The target was the Escherichia coli chaperone NapD: MHTNWQVCSLVVQAKSERISDISTQLNAFPGCEVAVSDAPSGQLIVVVEAEDSETLIQTIESVRNVEGVLAVSLVYHQQEEQGEETP

The starting design was a 91-residue minibinder: SNNFFSEEEKRMIKIFRKYFEEGYKLIKAGDVEALKKLIAEVRGDERLNLLMKILFLKTVKKAIKRLAKDLEQFEDVLKEIDKLIKELIAQ

In silico complex, binder last:
Amino acid sequence: MHTNWQVCSLVVQAKSERISDISTQLNAFPGCEVAVSDAPSGQLIVVVEAEDSETLIQTIESVRNVEGVLAVSLVYHQQEEQGEETP
Amino acid sequence: SNNFFSEEEKRMIKIFRKYFEEGYKLIKAGDVEALKKLIAEVRGDERLNLLMKILFLKTVKKAIKRLAKDLEQFEDVLKEIDKLIKELIAQ
């Protein structure tokens, strides 16, 4: 089965004192990049990409499960419409 | 438990979504010059805060690398995006 590329943009709310550590953990997840963080507001802006929706969902759930993450909100989600047409 | 998006943040998100939807179309079309104009428009849009501008630039960069049929034609745009992100982070 071919890839169905996914990209989404997240706002992650986290405990302010955890921002640096959370940023390090999120950047270590495959396909996950902290674009910027703001410790005073407790926010991290995160971009996630994956080769399919299941992997994307698993990554987002991994983000939610990091200690100190309070909420994960979807800003934008785009998927490439390719899987059904290719094979 | 509190509202994570204020009314102002909801407005910014709607603006971001519209911009990125247009950017996605331009990338797929290979319209580098229109994409440069869109980036300049986003950079100057005071309705978007600093975080949302950086988010837009990072997301566009990922979309270019994934969707562009000829990555070389976007080379200058990718360099400008990296420069702008560094400038915005330095503020």

The site lay mainly on NapD's β-strands. Binder helix 1 rested against target Val75 and Tyr76, while helix 3 covered target Val36 and Ile45 and paired with nearby glutamates. Structures and outcomes alike came from computer prediction, not laboratory measurement. Each candidate was compared with the baseline, the best design up to that point.

## Candidate 1: Phe4→Val, Tyr24→Asn

Binder Phe4, in the N-terminal loop, had no stable contact, while Tyr24 in helix 1 touched target Gln78. The predicted effect was negative. The binder could not be placed reliably, so no contacts explained the result.

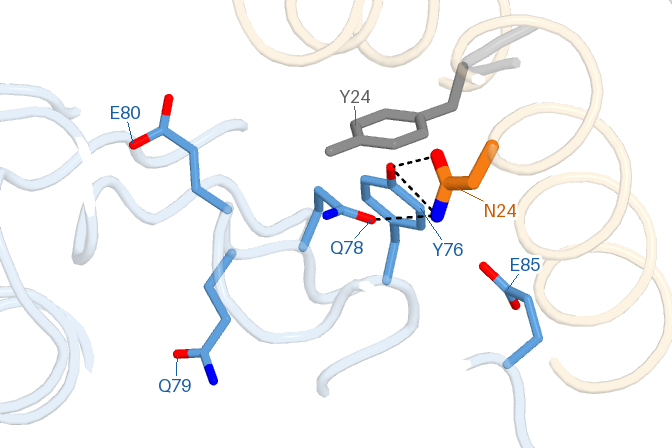
Tyr24→Asn near target Tyr76, Gln78 and Glu80, with the old side chain gray, the new one orange and target residues blue. Each close-up shows one of several predicted models, with close polar atoms joined by dashes; some don't hold up in repeat predictions, and the text doesn't count them.

## Candidate 2: Leu51→Asp, Lys62→His

In helix 3, Leu51 covered target Val36, Asp38 and Ile45, and Lys62 formed salt bridges with target Glu33 and Glu49. This pair had a negative predicted effect and left the binding geometry uncertain. Aspartate probably suited the hydrophobic and acidic neighbors poorly, and mostly uncharged histidine may have sacrificed the salt bridges.

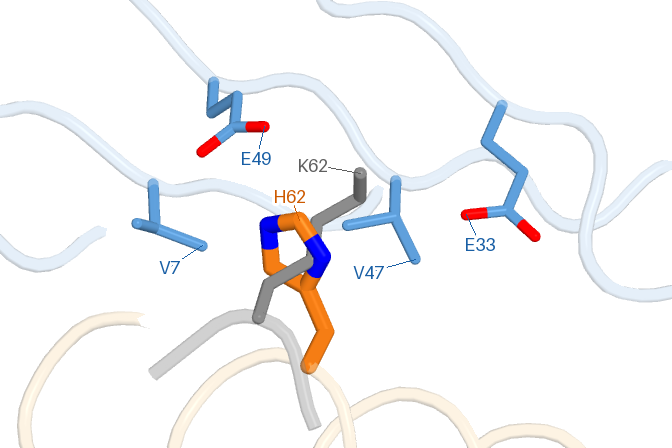
Lys62→His beside target Glu33, Val47 and Glu49.

## Candidate 3: Phe4→Tyr, Ile13→Met

Phe4 lacked a steady partner, and Ile13 in helix 1 touched target Val75. The predicted effect was positive, making this the baseline. Tyr4 lay against target Gln13, Leu70 and Ala71, Met13 spanned target Val11, Ser73 and Val75, and binder Glu9 gained a hydrogen bond to target Gln43. Broader coverage of the strands probably helped, though neither mutation was tested alone.

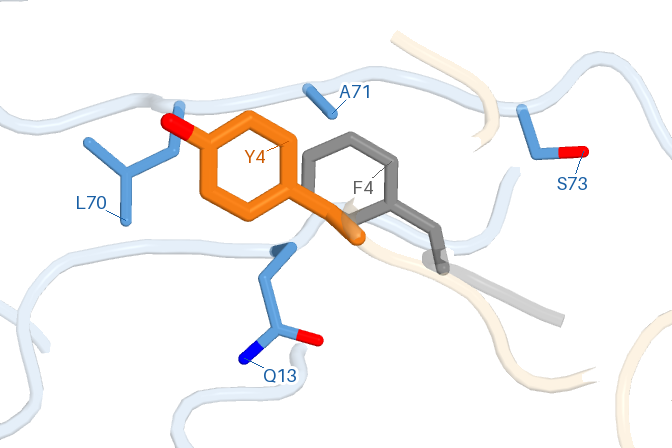
Phe4→Tyr with target Gln13, Leu70 and Ala71.

## Candidate 4: Tyr4→Asn, Leu67→Lys

Tyr4 sat on target Gln13, Leu70 and Ala71, and Leu67 in helix 3 met target Trp5. With a neutral predicted effect, the baseline stood. Asn4 kept only Gln13, while Lys67 hydrogen-bonded to the Trp5 backbone and formed a salt bridge with target Glu80. New polar contacts may have offset lost packing.

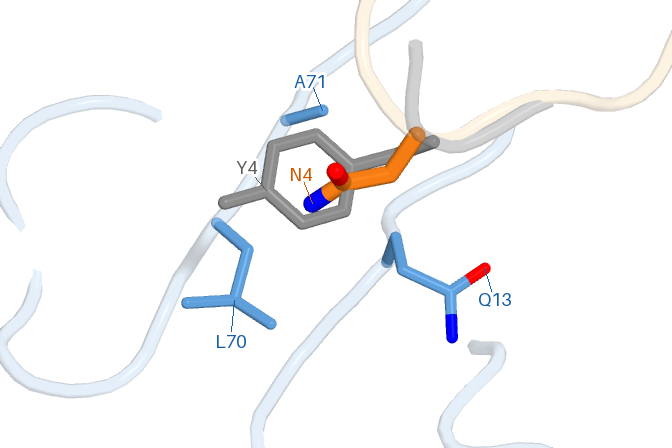
Tyr4→Asn with target Gln13, Leu70 and Ala71.

## Candidate 5: Leu51→Val, Leu67→Tyr

Leu51 touched target Asp38 and Ile45, and Leu67 touched target Trp5. The predicted effect was neutral, and neither mutation was kept. The shorter Val51 reached only Ile45, whereas Tyr67 hydrogen-bonded to the target backbone at Trp5, Val7, Gln78 and Gln79. Gains and losses may have cancelled, or both mattered little.

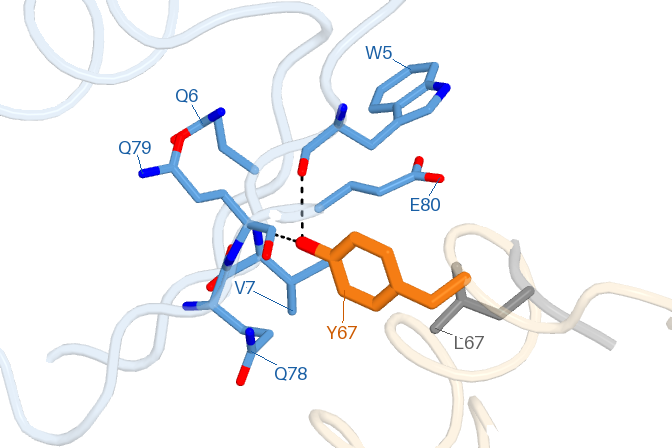
Leu67→Tyr among target Trp5, Val7, Gln78 and Gln79.

## Candidate 6: Tyr4→Ile, Phe20→Ile

Two rings were replaced: Tyr4, on the target's Leu70 patch, and Phe20 in helix 1, against target Tyr76. The predicted effect was strongly negative, and no dependable complex emerged. Isoleucine branches close to the backbone and may have fitted one or both sites badly.

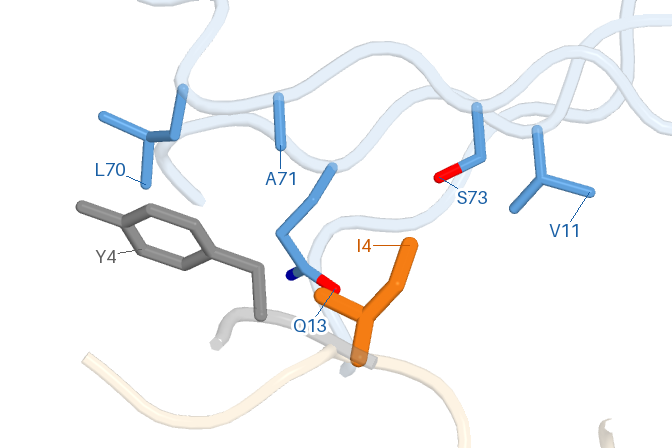
Tyr4→Ile near target Gln13, Leu70 and Ala71.

## Candidate 7: Tyr4→Asn, Glu9→His

Tyr4 covered the same patch, while Glu9 in helix 1 hydrogen-bonded to target Gln43. A strongly negative predicted effect followed, with the binder's placement unresolved. Asn4 had been tolerated in candidate 4, which cast suspicion on His9, although Lys67 might have compensated there.

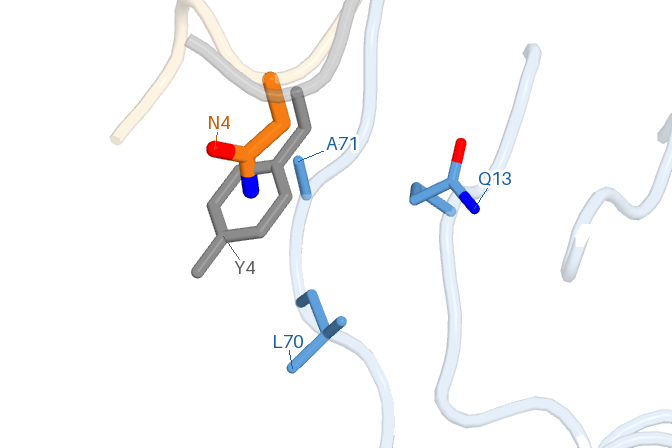
Tyr4→Asn beside target Gln13, Leu70 and Ala71.

## Candidate 8: Tyr4→Phe, Phe16→Ala

Tyr4 contacted target Gln13, Leu70 and Ala71, and Phe16 in helix 1 pressed on target Ser9, Val75 and Tyr76. The predicted effect was strongly positive, and both mutations entered the baseline. Phe4 kept the same partners, Ala16 only grazed Val75, and binder Phe20 now reached Ser9. Removing bulk plausibly let the helix settle better against the strands.

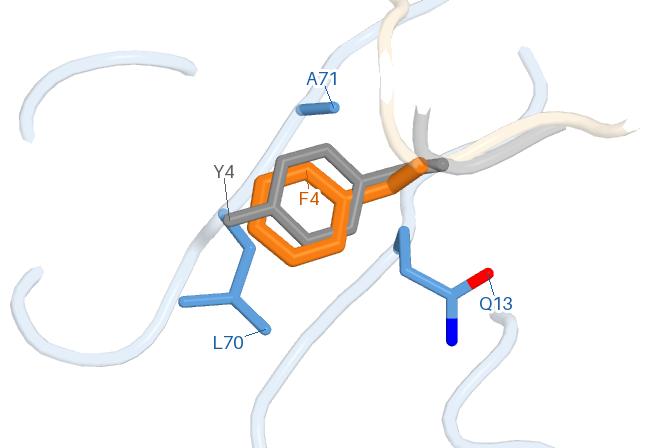
Tyr4→Phe with target Gln13, Leu70 and Ala71.

## Candidate 9: Phe4→Met, Lys69→Thr

Phe4 occupied the target's Leu70 patch, whereas Lys69, in a binder loop, had no lasting contact. Here the predicted effect was negative. Neither new residue engaged NapD steadily, suggesting that flexible methionine could not replace the ring's packing, though Thr69 may also have contributed.

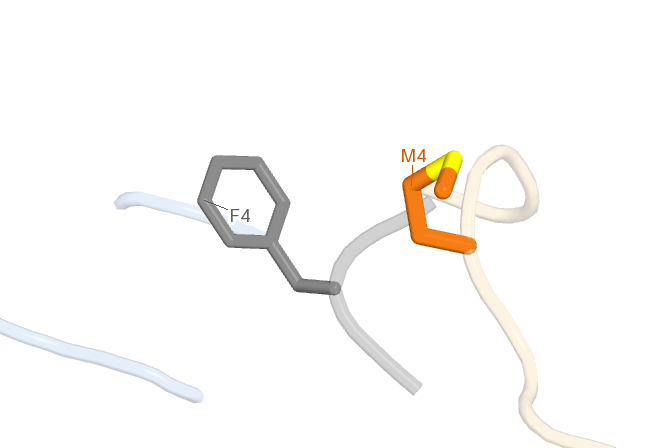
Phe4→Met, with the old binder overlaid on the new pose and no target residue near enough to draw.

## Candidate 10: Met13→Ser, Lys62→Asn

Met13 spanned target Val11, Ser73 and Val75, while Lys62 touched target Val47 and paired with its neighbors Glu33 and Glu49. Together the mutations had a strongly negative predicted effect. Ser13 retained only Val75, and Asn62 scarcely reached the lysine's partners. Lost hydrophobic coverage and lost charge pairing were both plausible causes.

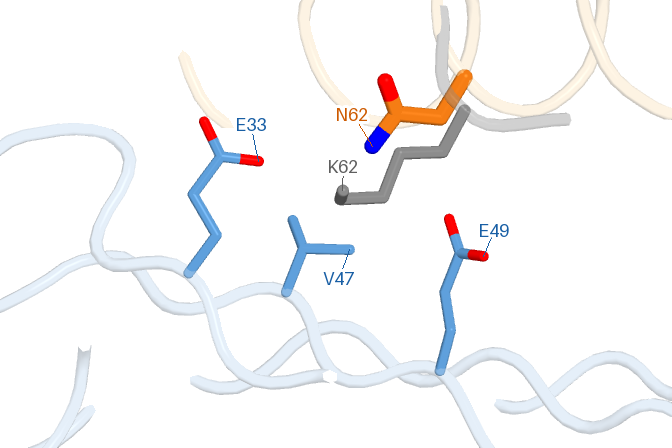
Lys62→Asn near target Glu33, Val47 and Glu49.

## Candidate 11: Phe4→Tyr, Leu71→Ile

Phe4 rested on target Gln13, Leu70 and Ala71, while binder Leu71 in helix 4 had no regular partner. The predicted effect was neutral, leaving the baseline unchanged. Tyr4 held the same patch and Ile71 stayed uninvolved, so the added hydroxyl seemed unimportant.

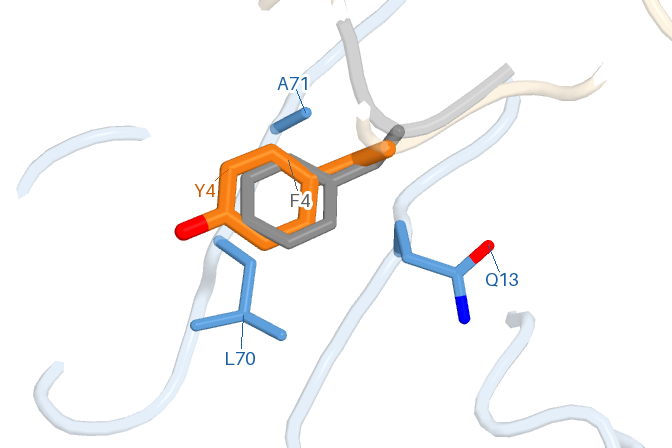
Phe4→Tyr beside target Gln13, Leu70 and Ala71.

## Candidate 12: Phe4→Tyr, Phe20→Leu

Phe4 still held that patch, and Phe20 touched target Ser9, Val75 and Tyr76. A strongly positive predicted effect made this the baseline. Tyr4 preserved the ring's contacts and Leu20 kept only Tyr76, while binder Arg17 and Leu51 gained packing on target Val75 and Val36, respectively. Given candidate 11, Leu20 was the likelier cause. Leucine is smaller than phenylalanine and suits helices better than the isoleucine of candidate 6, so it may have allowed a closer fit.

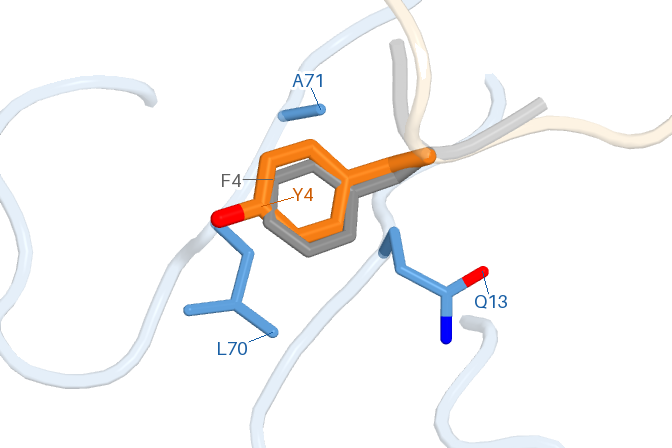
Phe4→Tyr against target Gln13, Leu70 and Ala71.

## Candidate 13: Lys10→Gln, Ile89→Lys

Lys10 in helix 1 made no consistent contact, and Ile89 in helix 4 brushed target Ala35 and Val36. The predicted effect was neutral, so neither was adopted. Gln10 remained unengaged, while Lys89 hydrogen-bonded to the Ala35 backbone and touched Val36. Such a peripheral bond may offer little over bonding to water.

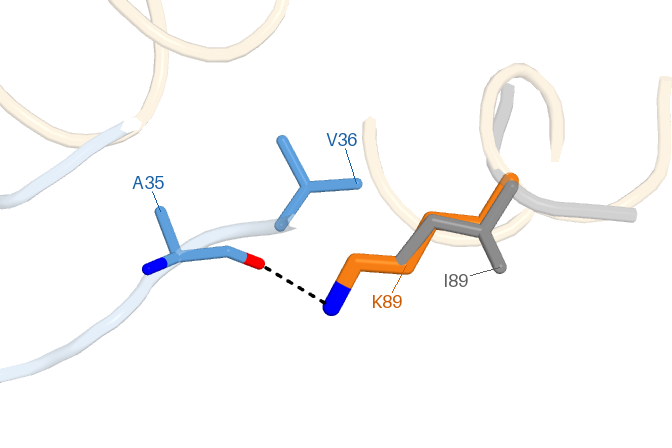
Ile89→Lys beside target Ala35 and Val36.

## Candidate 14: Gly23→Ala, Arg66→Lys

Gly23 in helix 1 had no steady partner, while Arg66 in helix 3 lay on target Trp5 and Val7 and paired with target Glu49. The baseline held, as the predicted effect was neutral. Ala23 gained no contact and Lys66 kept only Trp5, suggesting that arginine's salt bridge was dispensable here.

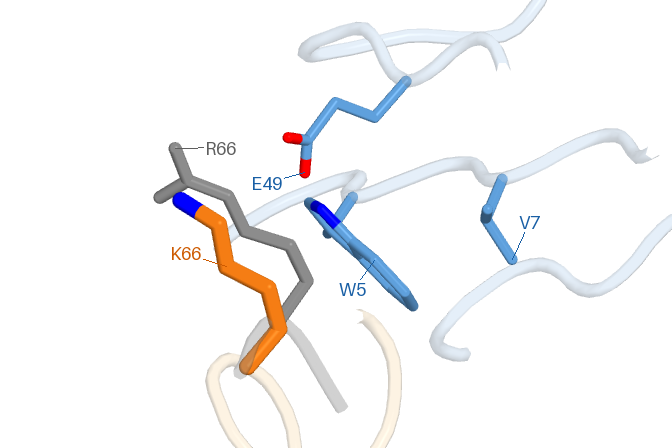
Arg66→Lys with target Trp5, Val7 and Glu49.

## What NapD wants from a binder

Candidate 12 was best overall, carrying Phe4→Tyr, Ile13→Met, Phe16→Ala and Phe20→Leu, with a confidently modelled interface and a strongly positive predicted effect relative to the start.

Its sequence was: SNNYFSEEEKRMMKIARKYLEEGYKLIKAGDVEALKKLIAEVRGDERLNLLMKILFLKTVKKAIKRLAKDLEQFEDVLKEIDKLIKELIAQ

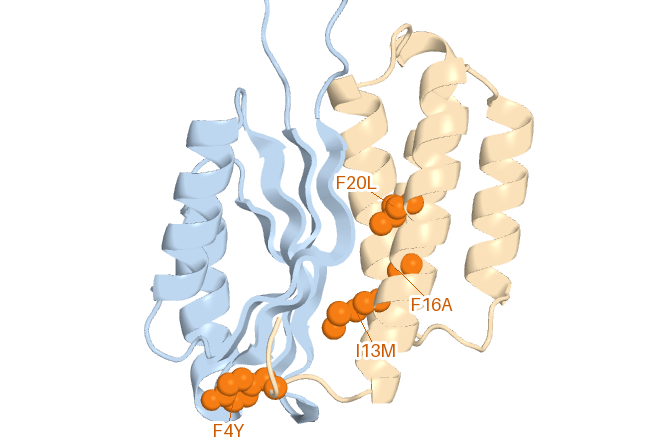
The final complex, with the target pale blue, the binder pale orange and side chains differing from the start as orange spheres.

The predictions favored well-fitted hydrophobic coverage of NapD's strands: an aromatic ring at binder position 4, methionine at 13, small alanine at 16 and leucine at 20. Binder Leu51 and Leu55 covered target Ile45. Around this core, the favored designs kept binder Glu9 beside target Gln43, and positively charged Lys58, Lys62 and Arg66 facing target Glu33 and Glu49. Binder position 67 tolerated varied side chains.

Since mutations came in pairs, the cautions remained inferences: avoid bulky rings at binder positions 16 and 20, short polar residues at 13 and 62, histidine at 9 or 62, and negative charge at 51.